# Minibinder design review: ribosomal protein L11 methyltransferase

The target is ribosomal protein L11 methyltransferase from Alphaproteobacteria.

Target sequence: MILAEAQDIQISEHPIDAMEKLAAAYEWPSERGTEDDMNICVSGKYCDLHMAISWRSDLGGLHLACVLDTKVPTAKRNDVCDLIAQINEQLWLGHFDIWSGDGAVLFRNTLMVSGEGLSETQCEGLLNHAVTTCEQFFPAFQYLIWAGHDAQRALEVCMFETKGDA

Starting binder sequence: MTAAEIQEAADAAIEVYRAAYRELRRRHGGAPEDDIKDEAMEQGFLRQIEVSEELGATNQEFFDAFAIFLKEFRR

Predicted structure:
Amino acid sequence: MILAEAQDIQISEHPIDAMEKLAAAYEWPSERGTEDDMNICVSGKYCDLHMAISWRSDLGGLHLACVLDTKVPTAKRNDVCDLIAQINEQLWLGHFDIWSGDGAVLFRNTLMVSGEGLSETQCEGLLNHAVTTCEQFFPAFQYLIWAGHDAQRALEVCMFETKGDA
Amino acid sequence: MTAAEIQEAADAAIEVYRAAYRELRRRHGGAPEDDIKDEAMEQGFLRQIEVSEELGATNQEFFDAFAIFLKEFRR
Repeated sequence: MILAEAQDIQISEHPIDAMEKLAAAYEWPSERGTEDDMNICVSGKYCDLHMAISWRSDLGGLHLACVLDTKVPTAKRNDVCDLIAQINEQLWLGHFDIWSGDGAVLFRNTLMVSGEGLSETQCEGLLNHAVTTCEQFFPAFQYLIWAGHDAQRALEVCMFETKGDA
Repeated sequence: MTAAEIQEAADAAIEVYRAAYRELRRRHGGAPEDDIKDEAMEQGFLRQIEVSEELGATNQEFFDAFAIFLKEFRR
């Protein structure tokens, strides 16, 4: 398990190269786009999680966007926006958005990098936090859209899952 | 709920999905496949709510059954 033994070593390589190695080590299907972006697919509890990873060297930012397999009908957009605001209030890292083009719900987070790069632990943390957070809240989005309740009700149904883990 | 009851709630949803899919496909044979599937999924989900409430499910147990239902028809 070479990655576990090297997780405290700072990464001097291109961030997308580092992410590609992590995806391979976890045996997550992935595909490199340009030099500066890639996609990773993780099989989740409820749905597949499609993560787009992008590096912007001019900003020093490694951006992750994870698209949830849910589409927000126009009639439900305001209710989903309310749910997103309530969820984001609880998040220390990252946030959920609605993609205006097709109504997809997505989670976004960014690592800011200065100096020589990122540690493997930071890259791993970015990926794992996205998966964990998306799995925690995906049911709330689906409940709101299909059951027709408001955002507070949808979040309340999901609150015991979070607290019940203790 | 027991593990068997969690499976029962998921199976009820699966049964409703399959019946709804067949009926929707029959009535709307020209409709896009994803539209038929989405409507059938919604009907199955609503049935799962009913059964889970009847069985006294906690929220965690409800979502455990929901995960089983979704995996049966993962897109």

All structures and effects on binding here are computed rather than measured, and reflect how a structure prediction model judges the interface.

## 1. Candidate A67G

A67G lowers predicted affinity relative to the starting design, which remains the parent. In the binder's third helix, A67 rests against target K45 and Y46, whereas the glycine version cannot be placed reliably on the target. Glycine removes the methyl group and makes a helix more flexible, so the cost may come from both packing and helix stability.

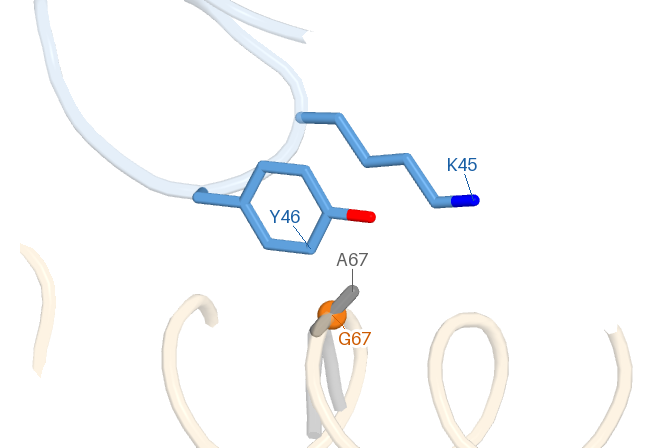
A67G beside target K45 and Y46, with the old side chain in gray, the new one in orange and target residues in blue. Dashes in these pictures mark polar contacts in a single prediction; some don't hold up in repeat predictions, and the text doesn't count them.

## 2. Candidate D64E

With D64E, predicted affinity is essentially unchanged, and the parent stays. Binder D64, in helix 3, forms a salt bridge with target K45. The longer glutamate keeps the charge but only grazes that lysine, which suggests that this salt bridge contributes little.

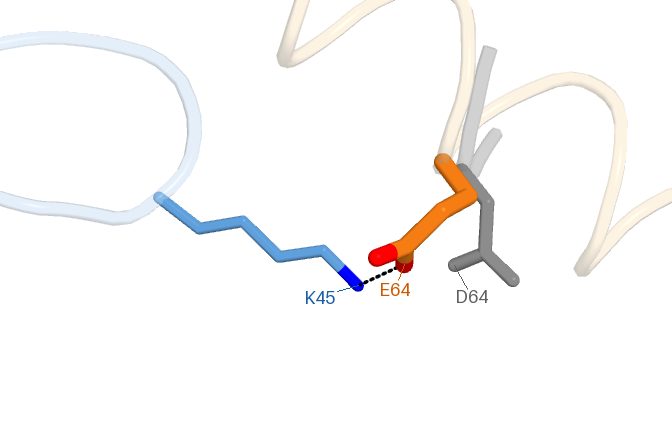
D64E next to target K45.

## 3. Candidate N59D, L70M

Together, N59D and L70M leave predicted affinity about where it was, so neither is kept here. Both lie in helix 3. Binder N59 hydrogen-bonds to the backbone of target V157 and lies against V157 and F160. Aspartate, which lacks the amide donor, makes only marginal contact with V157.

Binder L70 touches target Y46 alone, while the longer, flexible methionine also reaches F138 and W146. A loss at one position may offset a gain at the other, or both effects may be small.

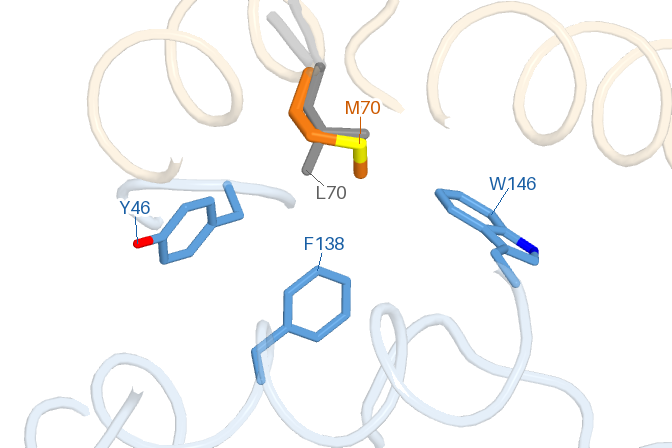
L70M with target Y46, F138 and W146.

## 4. Candidate D34W, N59D, L70M

Combining D34W, N59D and L70M increases predicted affinity, and all three edits pass into the new parent. Binder D34, in helix 2, has no stable contact with the target. Tryptophan hydrogen-bonds to target D69 and lies against T70 and K71, while binder positions 59 and 70 behave as in candidate 3.

Only D34W separates this candidate from that one, so it accounts for the gain in this background. The indole probably suits this target loop because it offers both a broad packing surface and a hydrogen-bond donor.

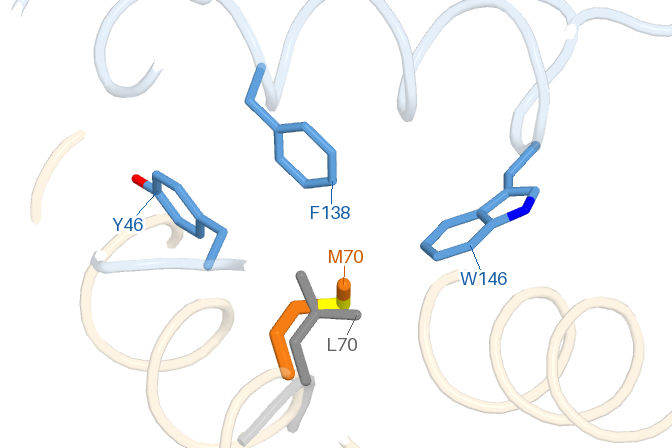
L70M, one of the three edits, among target Y46, F138 and W146.

## 5. Candidate M70L, R74N

Predicted affinity is much lower with M70L and R74N, and the parent is retained. In the parent, M70 contacts target Y46, F138 and W146, and R74, in the binder's terminal loop, forms a salt bridge with target D48. The edited binder has no dependable placement, so its contacts cannot be read. Losing the charge pair and the methionine's reach are both plausible causes, but their shares are unknown.

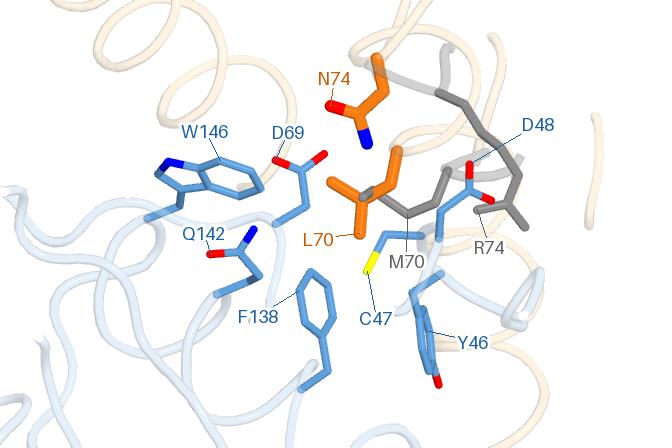
M70L and R74N with target Y46, C47, D48, D69, F138, Q142 and W146.

## 6. Candidate W34A, F62V, M70I

W34A, F62V and M70I sharply decrease predicted affinity and are dropped. The parent uses W34 against the target loop from D69 to K71, F62 in helix 3 against target Y143, and M70 against target Y46, F138 and W146. After the edits, the binding arrangement is uncertain. Two aromatic rings disappear and two β-branched residues, which suit helices less well, enter helix 3. Any of these changes could contribute.

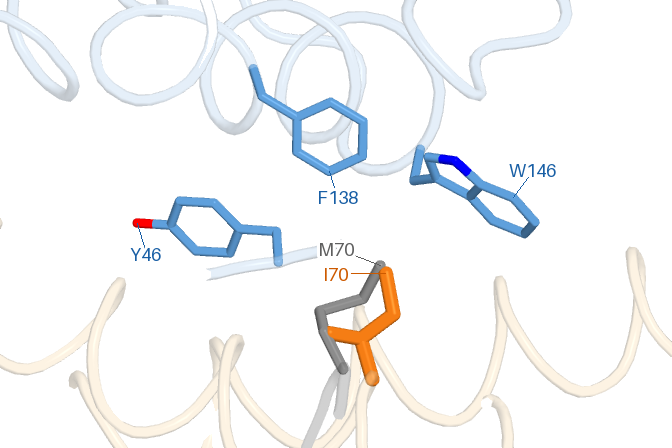
M70I near target Y46, F138 and W146.

## 7. Candidate E42R, D59N

E42R with D59N gives much higher predicted affinity, and this candidate becomes the parent. Restoring binder N59 recovers the hydrogen bond to the backbone of target V157, along with packing against that residue. In helix 2, R42 lies against target W146 as the glutamate did, and binder D38 now touches W146 too.

A positively charged side chain can interact favorably with an indole ring, so arginine may be the better partner for W146. Because the edits arrive together, neither can take the credit alone.

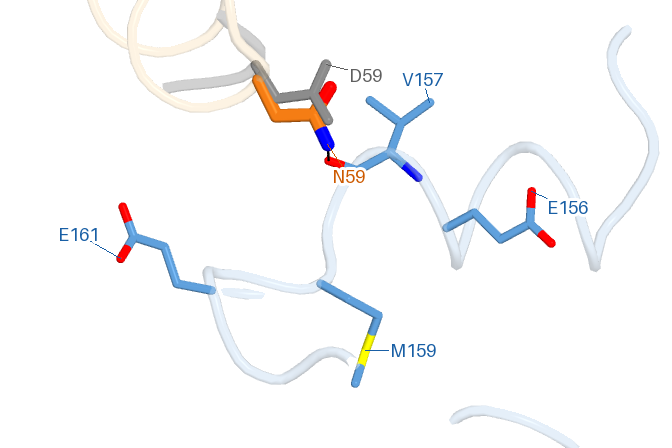
D59N alongside target E156, V157, M159 and E161.

## 8. Candidate L46F

Predicted affinity decreases with L46F, so the parent keeps its leucine. Binder L46, in helix 2, touches target A147, and phenylalanine reaches W146 as well. However, binder D38, I49 and N59 lose their packing against target W146, Y143 and V157, respectively. The larger ring appears to gain local contact at the expense of the fit elsewhere.

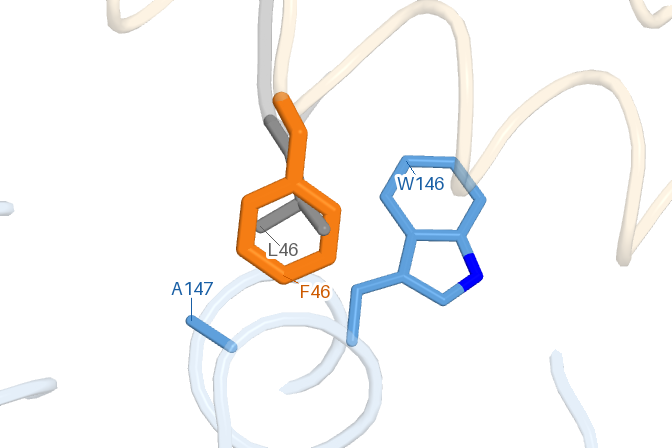
L46F against target W146 and A147.

## 9. Candidate Q48Y, Q60E

The pair Q48Y and Q60E brings a large decrease in predicted affinity and is not carried forward. Binder position 48, in helix 2, has no lasting target contact as either residue. In helix 3, Q60 brushes target K45 and F160, while E60 settles against F160, as does binder N59.

Farther away, binder R74 loses its hydrogen bond to the backbone of target G44 and its packing against C47. The binder may shift as a whole, but the contacts do not clearly explain so large a loss.

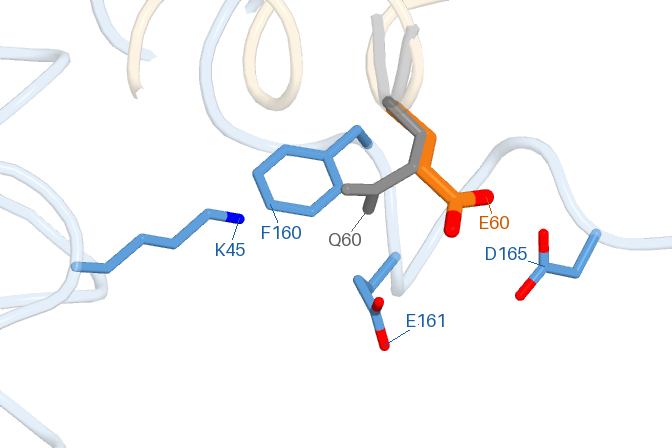
Q60E with target K45, F160, E161 and D165.

## 10. Candidate M70G

M70G has lower predicted affinity than the parent, which stays. Methionine spans target Y46, F138 and W146, whereas glycine scarcely reaches Y46. Binder D38, L46 and F66 also lose contact with target W146, A147 and P139, respectively. A new hydrogen bond from binder R74 to the backbone of target Y46 apparently cannot make up for the missing nonpolar side chain and a more flexible helix.

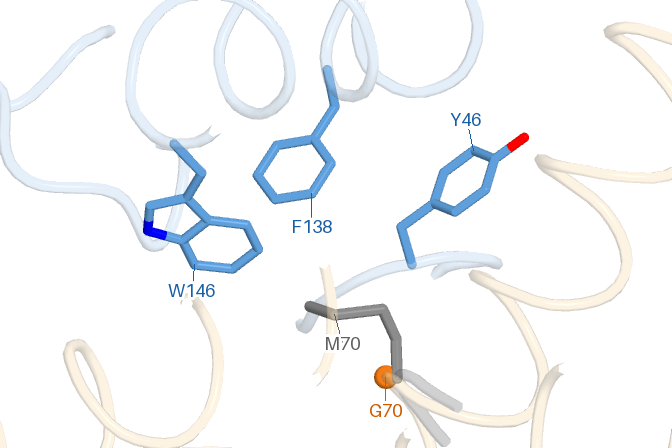
M70G facing target Y46, F138 and W146.

## 11. Candidate F63L

Predicted affinity is higher with F63L, which joins the parent. Binder F63, in helix 3, contacts target P139, V157 and C158. Leucine keeps P139 and V157 and gives up C158, so the contacts alone do not explain the gain. A smaller, helix-friendly hydrophobic residue may simply sit more comfortably here.

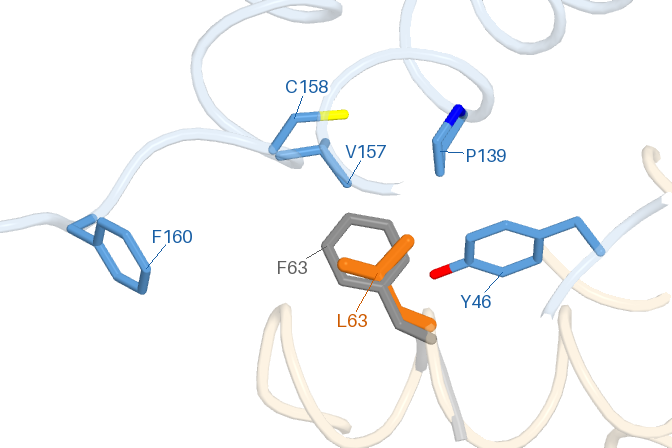
F63L with target Y46, P139, V157, C158 and F160.

## 12. Candidate W34E, M41I, D64E

With W34E, M41I and D64E, predicted affinity is far lower, and the parent is unchanged. Binder E34 retains none of the tryptophan's contacts with target D69, T70 and K71, and its charge may be unwelcome near D69. In helix 2, I41 still touches target W146, but binder D38 loses its hydrogen bond and packing there. Binder E64 loses a faint contact with target K45.

Since D64E alone is about neutral in candidate 2, the helix 2 edits are the likelier causes.

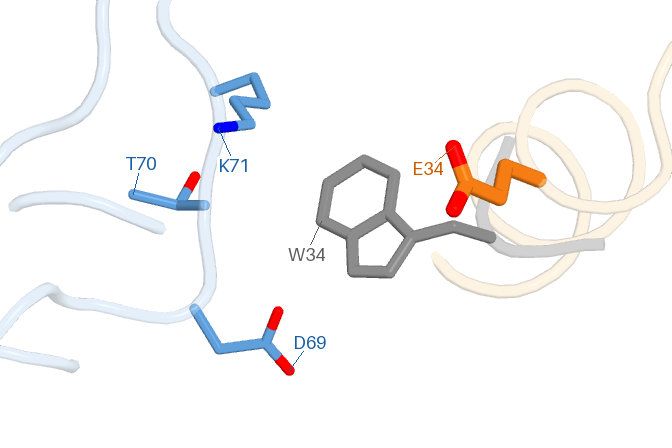
W34E by target D69, T70 and K71.

## 13. Candidate F45S

F45S alone greatly decreases predicted affinity and is discarded. From helix 2, binder F45 covers target Y143, W146 and A147, while the small, polar serine makes no persistent contact. Binder F66 also loses target W146, and binder W34 and R75 lose their hydrogen bonds to target D69. The phenyl ring therefore seems to be an anchor that helps position other parts of the interface.

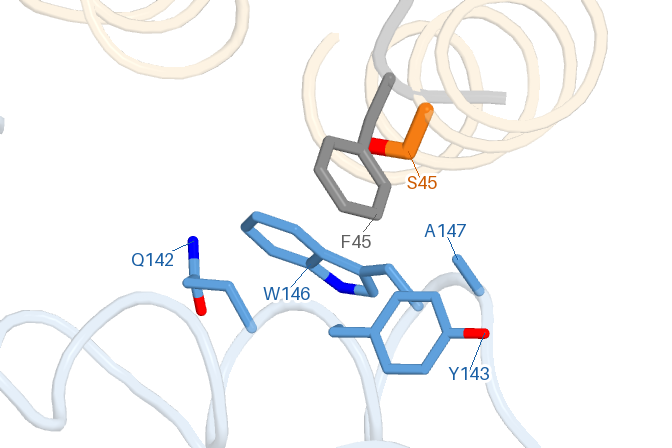
F45S opposite target Q142, Y143, W146 and A147.

## 14. Candidate D38E, F45I

D38E and F45I yield much lower predicted affinity, so the parent stands. Binder E38 still touches target W146 but lacks the hydrogen bond that aspartate makes to it. Binder I45 keeps target Y143 and W146 and loses A147.

As with F45S, binder F66 parts from target W146 and binder W34 loses its bond to target D69. Hydrophobicity alone may be insufficient at position 45, although the longer acid at 38 could also be responsible.

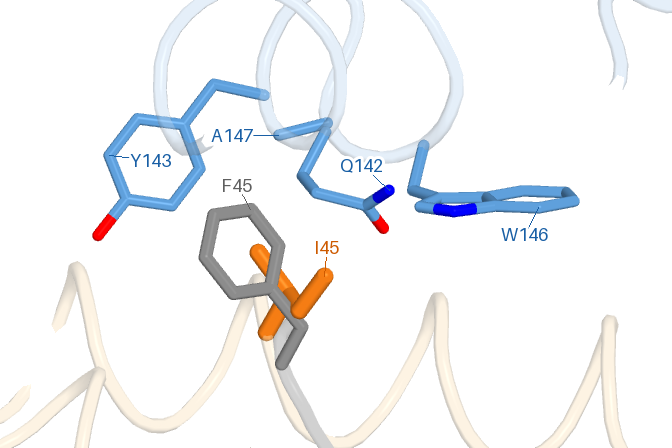
F45I with target Q142, Y143, W146 and A147.

## 15. Candidate W34Y, L46R, Q60Y

W34Y, L46R and Q60Y decrease predicted affinity steeply, and none is adopted. Binder Y34 only skims target K71, without the tryptophan's hydrogen bond to D69. Binder R46 trades packing against target A147 for a hydrogen bond to the W146 backbone, and binder Y60 rests against target F160 where glutamine only brushed K45.

Binder R75 also loses its salt bridge and backbone hydrogen bond with target D69. The new contacts seem a poor exchange for the hold on that loop, though no single edit is isolated.

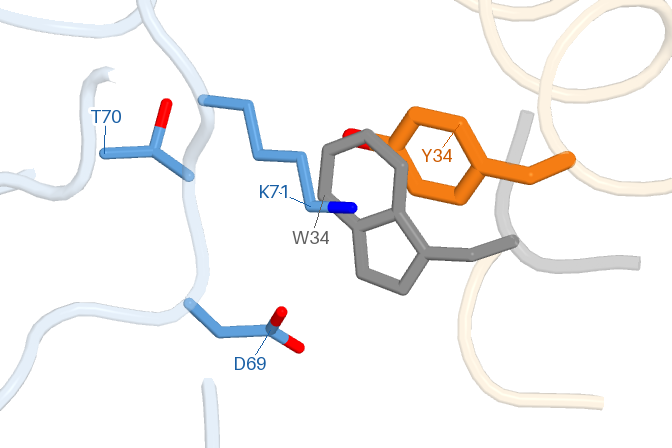
W34Y near target D69, T70 and K71.

## 16. Candidate F62N, L63I, F66Y

For F62N, L63I and F66Y, all in helix 3, predicted affinity is far lower, and the parent is kept. Binder position 62 swaps a glancing contact with target V157 for one with Y143, and I63 preserves the leucine's contacts with target P139 and V157.

Binder F66 fits among target Y46, F138, P139, Q142 and W146, but tyrosine loses F138 and W146. Its hydroxyl may be hard to accommodate in this largely nonpolar site. Asparagine and isoleucine could also disturb the helix or its packing.

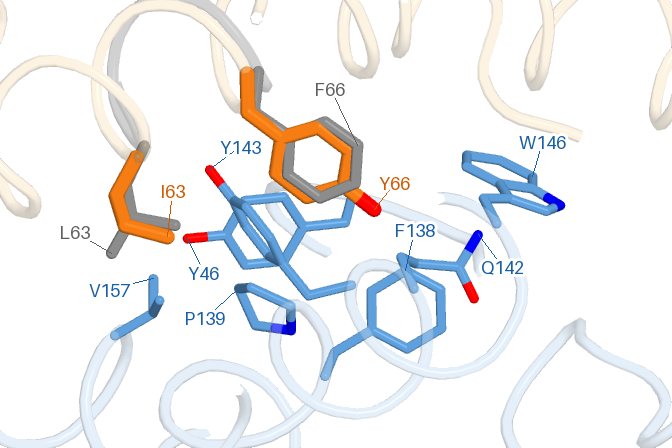
F66Y and L63I with target Y46, F138, P139, Q142, Y143, W146 and V157.

## The best design and what the predictions favor

Candidate 11 is the best design, with far higher predicted affinity than the start and a confidently modelled interface. Its net edits are D34W, E42R, F63L and L70M.

Final binder sequence: MTAAEIQEAADAAIEVYRAAYRELRRRHGGAPEWDIKDEAMRQGFLRQIEVSEELGATNQEFLDAFAIFMKEFRR

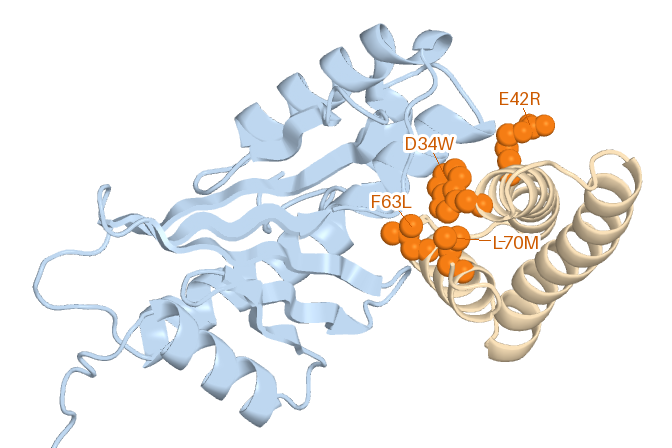
The whole final complex, with the target in pale blue, the binder in pale orange and side chains that differ from the start as orange spheres.

The predictions favor a nonpolar core around target W146 and Y46. Binder F45 is the clearest anchor, supported by F66, a long, flexible M70 and a small A67, with M41 and I49 adding packing. Leucine is preferred to phenylalanine at binder positions 46 and 63, even though the ring touches more of the target.

Around that core, the favored binder has W34 and R75 at the target's D69 loop, D38 and R42 beside target W146, N59 at target V157, and a positive R74 opposite target D48. Of these, W34 has the most direct support; the others rest on contacts or combined edits. Binder position 64 accepts either acid.

The predictions argue against glycine at binder positions 67 and 70 and serine at 45. With less certainty about individual causes, they also disfavor replacing W34 or R74, putting isoleucine at 45, adding a hydroxyl at 66, and pairing Q48Y with Q60E.